The binder covers a patch of its target built around a short helix, where aromatic and aliphatic side chains lie among charged ones, together with the neighbouring loops and strand. The target is a nucleotidyltransferase domain-containing protein from a Poribacteria bacterium, possibly just one domain of it.

Target sequence: MGETMVTPEKAIKTLLRRHEHQQKMARQRAEKAWESLPKLARILSDNYGAERVILFGSLAREEFRINSDIDLAVSGMPTENYFKALGHLLMESLYSCDLVAIEDAPDLLRQRIEEDGVILYDGERDRIN

The starting design is a 71-residue minibinder that meets this patch mainly through its first two helices.

Starting sequence: MSYKKLKKFFKKLKEYMKKGKVKTAITGLEVLEKLASMDFPPEEKKQVKELLKEMKKEFDKFIEKQLKKLK

Predicted starting complex, target first:
């Protein structure tokens, strides 16, 4: 049997099925990423002193893709802990993580985090005074 | 551990070095070395070693540049 030429309809159908598969995989990936967030937030707060932990980026916007990172921001974490914290996150997470210290972030990024971020931990709500 | 994760850590460390954050960058190199010593897929081990060598060279140059600023 010889090969047949791919028709425009067949090419479009193949692209649509690939797109559907990628969308399904991205949703499954996002669900697993969401399930991991409590552990990652506890690492940042308990081990490294973060006073707030905020999810931002594509996961927070429900746009998480197959190649997306988990984007986390912290405030109140001692500066000397930054790389220890990032290293620990990378050891514990199945996905690549980005960590932003809000105090060091450019103004536009800080503003976006404050507007669109999802608070995962806030030490002020749990403190007794 | 994966090479993709290590490379992202490396990139972030370079950012902090460019900002001149010497103490933080020293800690960052120490953590990078620890991460690079973890288990990686066999096909990635050579890349991990090369990345670590590159960062150590860049870190030495960074430190020399910072010391010159004190003069």
């Amino acid at each position: 049997m010889g090969e047949t030429m791919v028709t425009p309809e067949k090419a479009i159908k193949t692209l649509l099925r690939r797109h559907e598969h990628q969308q399904k995989m991205a949703r499954q990936r996002a669900e697993k990423a969401w399930e991991s967030l409590p552990k990652l937030a506890r690492i940042l707060s308990d081990n490294y002193g973060a006073e707030r932990v905020i999810l931002f980026g594509s996961l927070a916007r429900e746009e998480f893709r197959i190649n997306s990172d988990i984007d986390l921001a912290v405030s109140g974490m001692p500066t000397e802990n930054y790389f220890k914290a990032l290293g620990h996150l990378l050891m514990e997470s199945l996905y690549s993580c980005d960590l932003v210290a809000i105090e060091d972030a450019p103004d536009l990024l800080r503003q976006r985090i404050e507007e669109d971020g999802v608070i995962l931990y806030d030490g002020e709500r749990d403190r007794i005074n | 551990m994966s090479y993709k994760k290590l490379k992202k850590f490396f990139k972030k460390l370079k950012e902090y070095m460019k900002k001149g954050k010497v103490k933080t960058a020293i800690t960052g190199l120490e953590v990078l070395e620890k991460l690079a010593s973890m288990d990686f897929p066999p096909e990635e081990k050579k890349q991990v070693k090369e990345l670590l060598k590159e960062m150590k060279k860049e870190f030495d140059k960074f430190i020399e540049k910072q010391l010159k600023k004190l003069k």

All structures and binding effects here are model predictions, not experimental findings. Each mutant is made from, and compared with, the working design, meaning the best one so far. Mutations are always in the binder.

## Lysine at 35

Does L35K weaken or strengthen the binder's grip? It weakens it, the model predicts. Binder Leu35, on the second helix, lies against target Gly87 and Met91. Lysine keeps these contacts but brings a charge to a nonpolar spot, a likely cost. Binder Lys5 also slips off target Ser96.

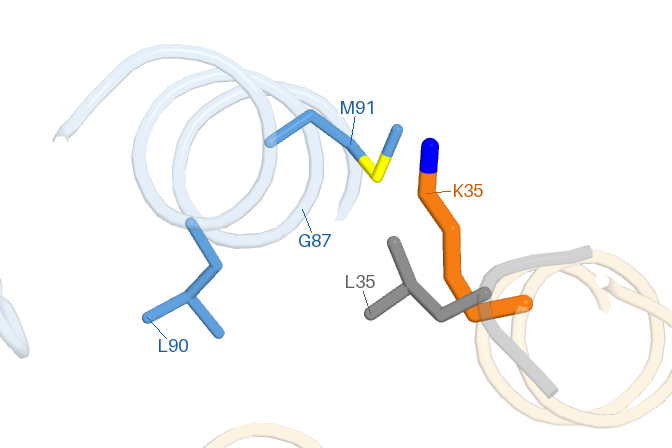
L35K beside target Gly87, Leu90 and Met91, with the old side chain gray, the new one orange and the target's residues blue. The close-ups each come from a single predicted structure, whose polar contacts are dashed; the discussion ignores those that don't recur across predictions.

## Arginine at 8, tryptophan at 12

Should K8R with K12W be avoided? Yes, predicted binding drops. On the binder's first helix, Arg8 keeps the lysine's salt bridge to target Asp69 and adds one to Asp98. Trp12 still meets target Tyr82 and Phe83 and reaches Val100, but it leaves Leu86 and has a hydrogen bond to Asp98 where Lys12 had a salt bridge. That trade may be the cost, though neither mutation is tested alone.

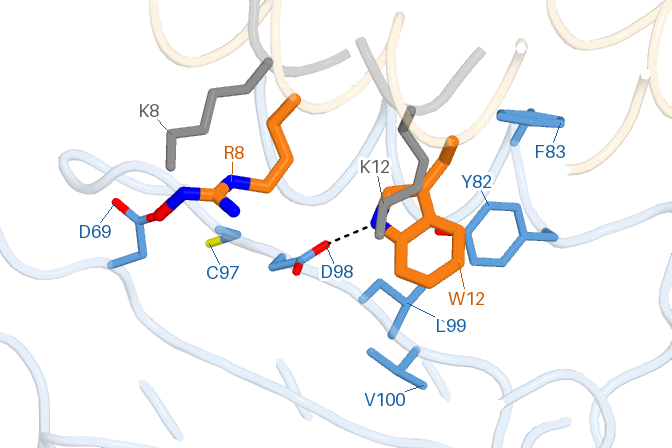
K8R and K12W near target Asp69, Tyr82, Phe83 and Asp98.

## Asparagine at 9

Is F9N tolerated without loss of affinity? Yes, computed affinity is about unchanged. Binder Phe9, on the first helix, nestles against target Phe83, Leu86, Gly87 and Leu90. Asparagine instead hydrogen-bonds to target Tyr82 and Asp98, and the binder shifts, its Lys5 leaving target Leu90 for salt bridges with Asp69 and Asp71. The new polar contacts may offset the lost packing. Phe9 stays for now.

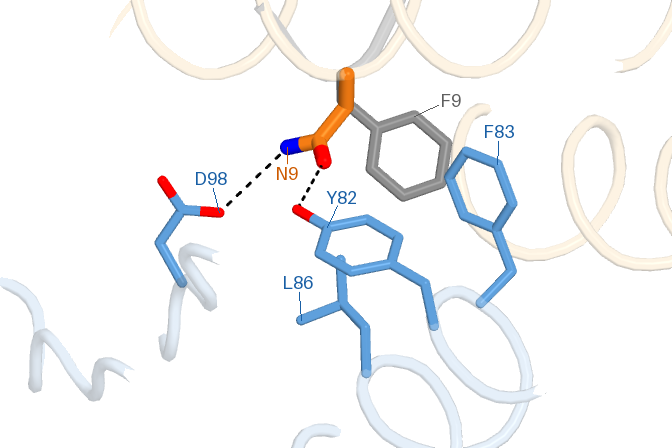
F9N near target Tyr82, Phe83, Leu86 and Asp98, with the old binder laid onto the new pose.

## Glutamine at 13, phenylalanine at 31

Which binds more tightly, the L13Q and V31F mutant or the working design? The working design, by prediction. Binder Leu13 and Val31 approach target Phe83 from the first and second helices. Gln13 keeps that contact but is more polar, while the bulkier Phe31 leaves target Phe83 and Lys84 for Gly87 and Met91. Either could spoil the nonpolar cover over the target's ring.

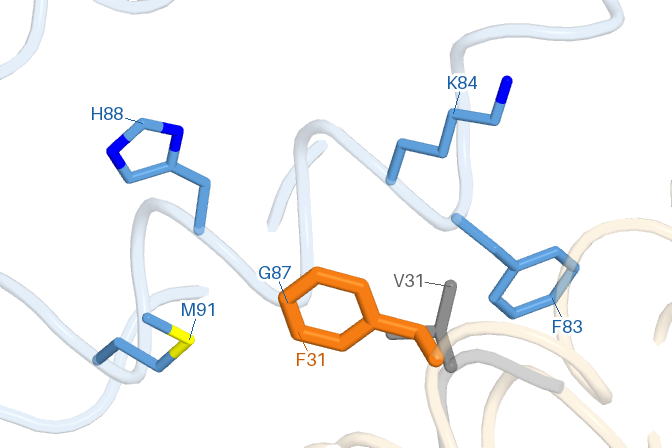
V31F near target Phe83, Lys84, Gly87 and Met91.

## Isoleucine at 28

What does G28I do to affinity? It lowers it sharply in the prediction. Binder Gly28, on the second helix, only grazes target Phe83, and with isoleucine there the model finds no reliable placement for the binder. The helix probably passes too close to leave room for a branched side chain.

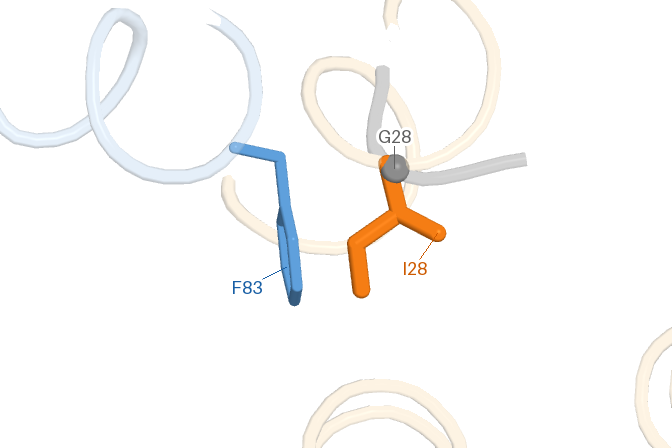
G28I beside target Phe83, with the mutant laid onto the earlier design's pose.

## Arginine at 16

Does Y16R loosen or tighten the grip? Neither, the predicted grip is essentially unchanged. Binder Tyr16, on the first helix, rests on target Tyr82 and Phe83. Arginine does too, perhaps because its flat guanidinium group can stand in for a ring. Binder Lys4 picks up target Ser96, while binder Lys12 loses target Phe83. The tyrosine is kept.

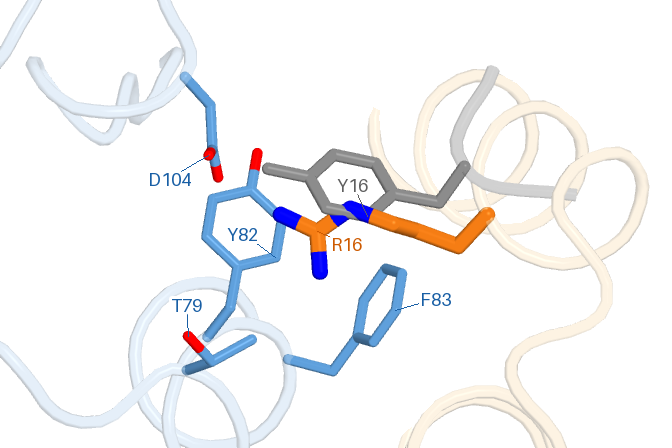
Y16R among target Thr79, Tyr82, Phe83 and Asp104.

## Isoleucine at 5, tryptophan at 16

Should K5I with Y16W be avoided? Yes, modelled binding falls steeply. Binder Lys5, early in the first helix, hydrogen-bonds to the backbone of target Leu90 and Ser93. Isoleucine still lies against target Leu90 and Ser96 but cannot make those bonds. Trp16 adds target Thr79 to the tyrosine's contacts, yet binder Met1 and Phe9 lose target Leu90, and binder Leu35 loses target Gly87. Both mutations may contribute.

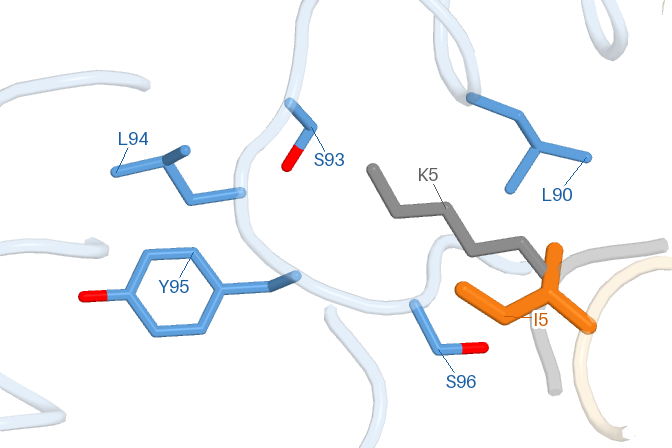
K5I beside target Leu90 and the loop from Ser93 to Ser96.

## Valine at 5

Is K5V tolerated without loss of affinity? No, affinity is predicted to fall. Valine touches only target Leu90, giving up Ser96 and the backbone hydrogen bonds. Binder Leu35 gains target Leu90 as binder Phe9 loses it. Both replacements for Lys5 lack its amino group, which suggests that reaching the target's backbone carbonyls matters.

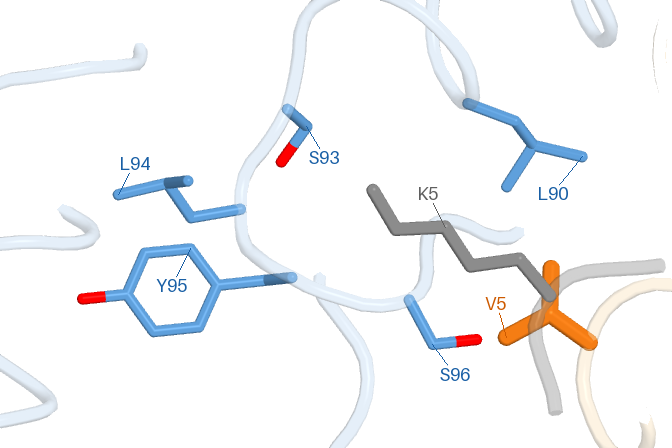
K5V beside target Leu90 and the loop from Ser93 to Ser96.

## Glutamate at 16

Which binds more tightly, the Y16E mutant or the working design? The model favors the working design. Glutamate holds on to target Phe83 but loses Tyr82. It offers less surface than tyrosine, and its negative charge may sit badly near target Asp104.

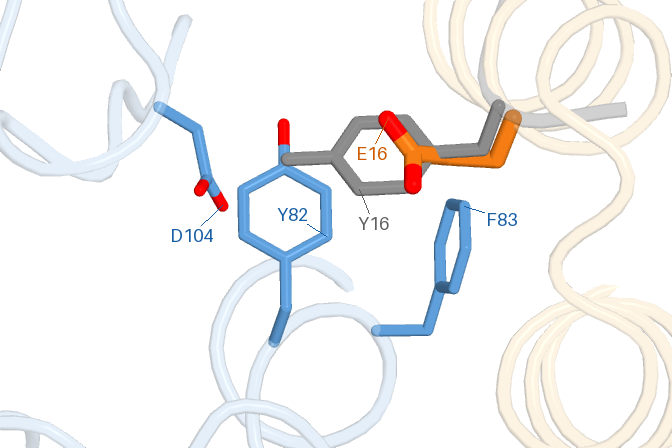
Y16E near target Tyr82, Phe83 and Asp104.

## Tyrosine at 9

What does F9Y do to affinity? It lowers computed affinity a great deal. Tyr9 hydrogen-bonds to target Asp98, and of the phenylalanine's nonpolar partners it keeps only Leu86. Binder Lys5 abandons the backbone of target Leu90 and Ser93 for Asp69, Ser96 and Cys97. The hydroxyl seems to draw the ring out of its seat, but asparagine also lost packing and reached Asp98 without penalty, so the contacts do not fully explain this.

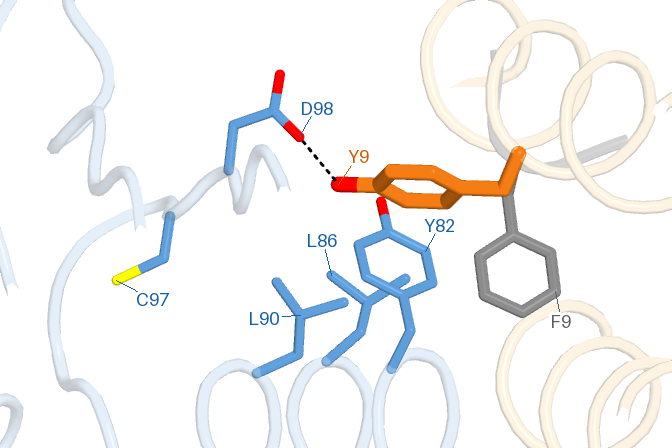
F9Y near target Leu86, Leu90 and Asp98, with the old binder laid onto the new pose.

## Isoleucine at 27

Does T27I weaken or strengthen the grip? It is predicted to strengthen it. Binder Thr27, on the second helix, leans on target Lys84, and isoleucine extends that contact to Glu80. Both partners are charged at their tips but have hydrocarbon stems, which the larger nonpolar side chain probably covers better. T27I joins the working design.

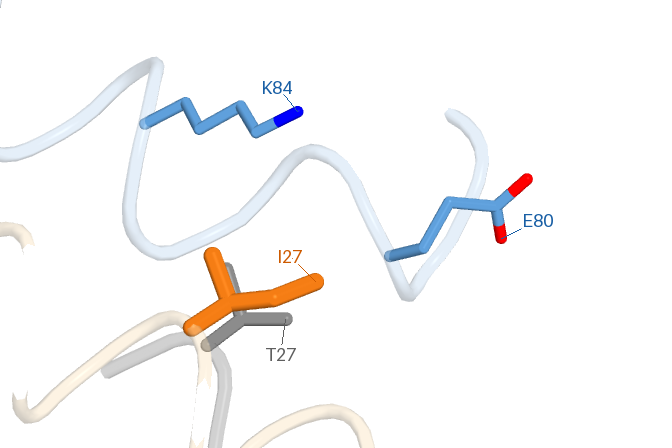
T27I against target Glu80 and Lys84.

## Methionine at 16

Should Y16M be avoided? Yes, predicted binding drops sharply. The binder's tyrosine lay against target Tyr82 and Phe83, whereas the mutant has no dependable pose in which to read contacts. Since arginine was tolerated, losing the ring cannot be the whole reason. Methionine may lack the flat face that the other two share.

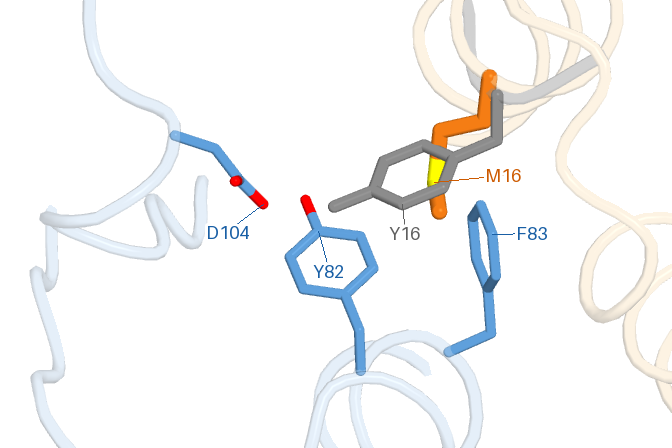
Y16M near target Tyr82, Phe83 and Asp104, with the mutant laid onto the earlier design's pose.

## Methionine at 9, valine at 35

Are F9M and L35V tolerated together? No, the model shows a large loss of affinity. Binder Met9 keeps target Leu86 and Leu90 but not Phe83 or Gly87. Binder Val35, shorter than leucine, falls away from target Gly87 and Met91. Packing thins on both binder helices at once, and the two effects cannot be separated.

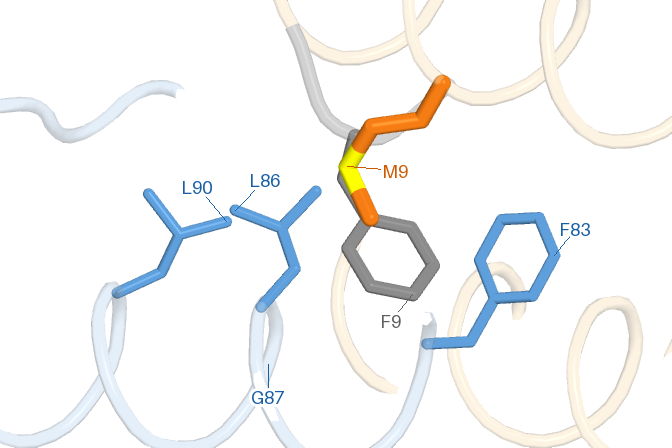
F9M against target Phe83, Leu86, Gly87 and Leu90.

## Isoleucine at 9, phenylalanine at 16

Which binds more tightly, the F9I and Y16F mutant or the working design? The mutant, according to the model. Binder Ile9 holds target Phe83, Leu86 and Leu90, though both it and binder Leu35 now miss target Gly87. Binder Phe16 keeps target Tyr82 and Phe83 without the tyrosine's hydroxyl. With no new contacts to explain the gain, a better fit is only a guess, and neither mutation can claim the credit alone. Both enter the working design.

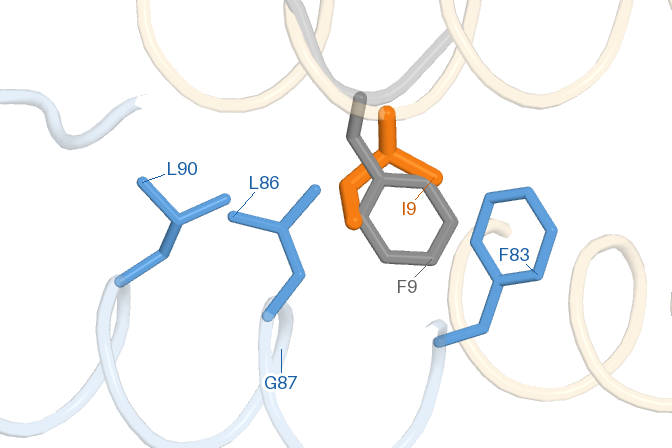
F9I against target Phe83, Leu86, Gly87 and Leu90.

## Valine at 9

What does I9V do to affinity? Nothing meaningful, as predicted affinity holds steady. Valine, one carbon smaller, loses target Leu90 but keeps Phe83 and Leu86, which appears to be enough in this pose. Ile9 stays.

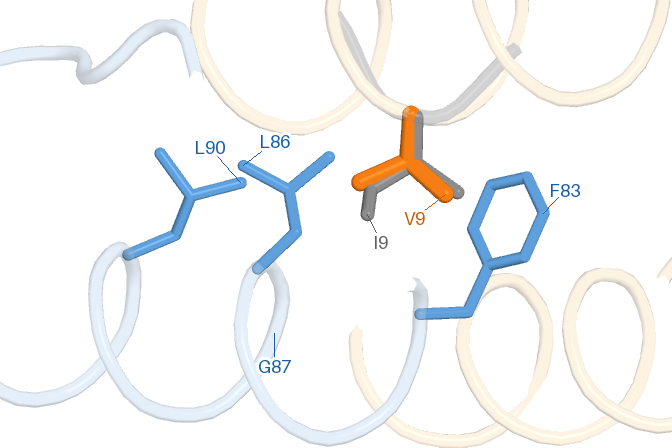
I9V against target Phe83, Leu86, Gly87 and Leu90.

## Arginine at 21

Does K21R weaken or strengthen the grip? Neither, as far as the model can tell. Binder Lys21, in the loop between the first two helices, formed a salt bridge with target Asp104 in the starting design but by now has no stable partner. Arginine merely brushes target Thr79 and Asp104, probably too lightly to matter, and is not adopted.

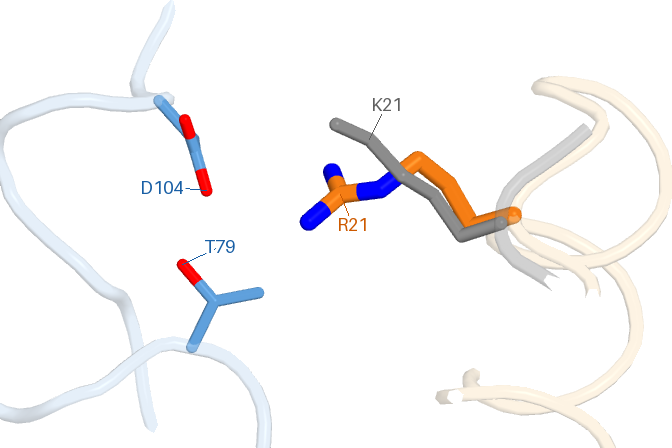
K21R near target Thr79 and Asp104.

## Alanine at 55

Should M55A be avoided? Not necessarily, since it is predicted to be neutral. Position 55 is on the binder's third helix, where neither side chain makes lasting contact with the target. Binder Lys4 is no longer close to the like charge of target Arg29, but no benefit shows. Met55 is retained.

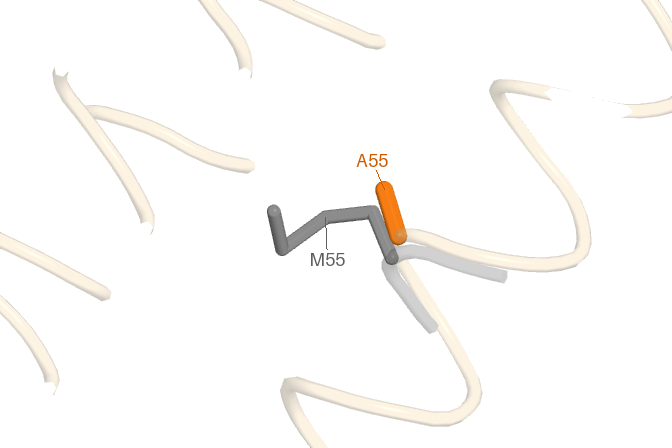
M55A, with no target residue close enough to be drawn.

## Arginine at 21, asparagine at 71

Is K21R with K71N tolerated without loss of affinity? Yes, modelled affinity is about the same. Binder Arg21 again only skims target Thr79 and Asp104. Position 71, the binder's last residue, has no persistent target contact as lysine or asparagine, so little effect would be expected. Neither mutation is kept.

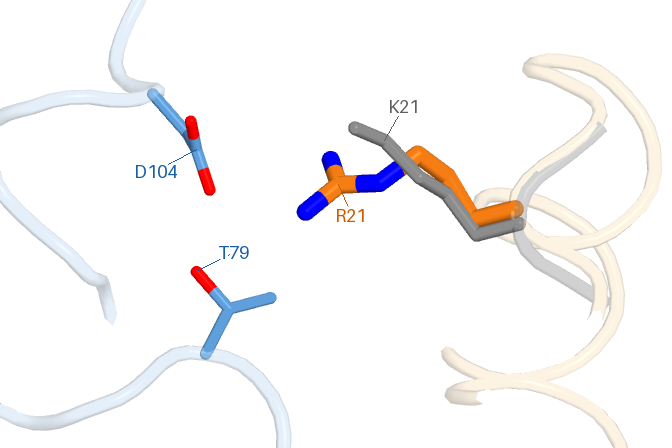
K21R, in the mutant that also carries K71N, near target Thr79 and Asp104.

## Tyrosine at 12, methionine at 13

Which binds more tightly, the K12Y and L13M mutant or the working design? The prediction favors the working design. Like tryptophan earlier, binder Tyr12 keeps target Tyr82 and Phe83, loses Leu86 and turns the Asp98 salt bridge into a hydrogen bond. Binder Met13 still touches target Phe83. Binder Lys8 gains a salt bridge to target Asp98, while binder Ile27 loses target Glu80. The recurring pattern points to Lys12, though it is never changed alone.

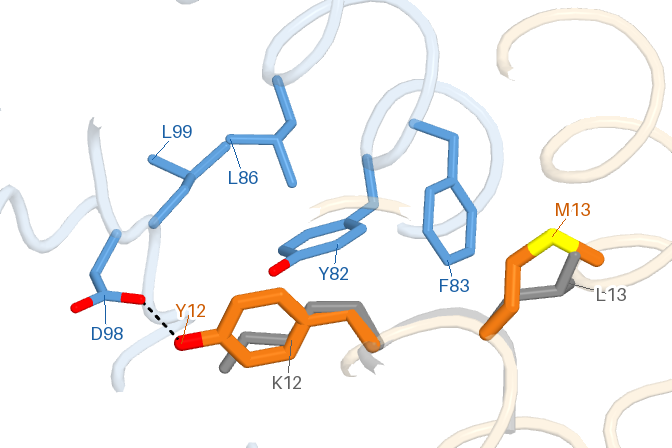
K12Y and L13M near target Tyr82, Phe83, Leu86 and Asp98.

## The final design

The best design carries F9I, Y16F and T27I. It is predicted to bind better than the starting design, and the model is confident in its interface.

Final sequence: MSYKKLKKIFKKLKEFMKKGKVKTAIIGLEVLEKLASMDFPPEEKKQVKELLKEMKKEFDKFIEKQLKKLK

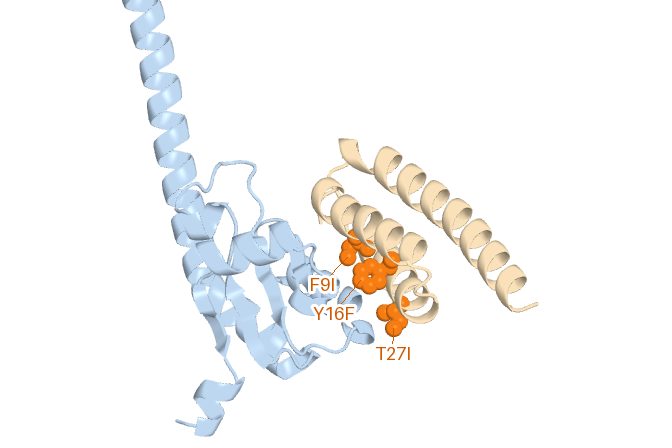
The final complex, with the target pale blue, the binder pale orange and the side chains that differ from the start as orange spheres.

## What this target wants

The predictions favor a close, largely nonpolar cover over target Phe83 and its helical neighbours. Binder Ile9, Leu13, Phe16, Thr24 and Val31 surround that ring, Ile27 covers target Glu80 and Lys84, and Leu35 and Met38 meet target Met91. Isoleucine or valine suits position 9. Position 16 appears to prefer a flat group, with phenylalanine in the best design and tyrosine or arginine workable.

Around this center, the predictions favor binder lysines: Lys5 for the backbone of target Leu90 and Ser93, Lys8 for target Asp69, and Lys12 for both packing and a salt bridge to target Asp98. The changes tried at binder positions 21, 55 and 71 make little computed difference.

The model argues against bulk at Gly28, lysine at 35, valine at 5, tyrosine at 9, and glutamate or methionine at 16. Aromatic replacements for Lys12 also look unfavorable, though that evidence comes only from double mutants.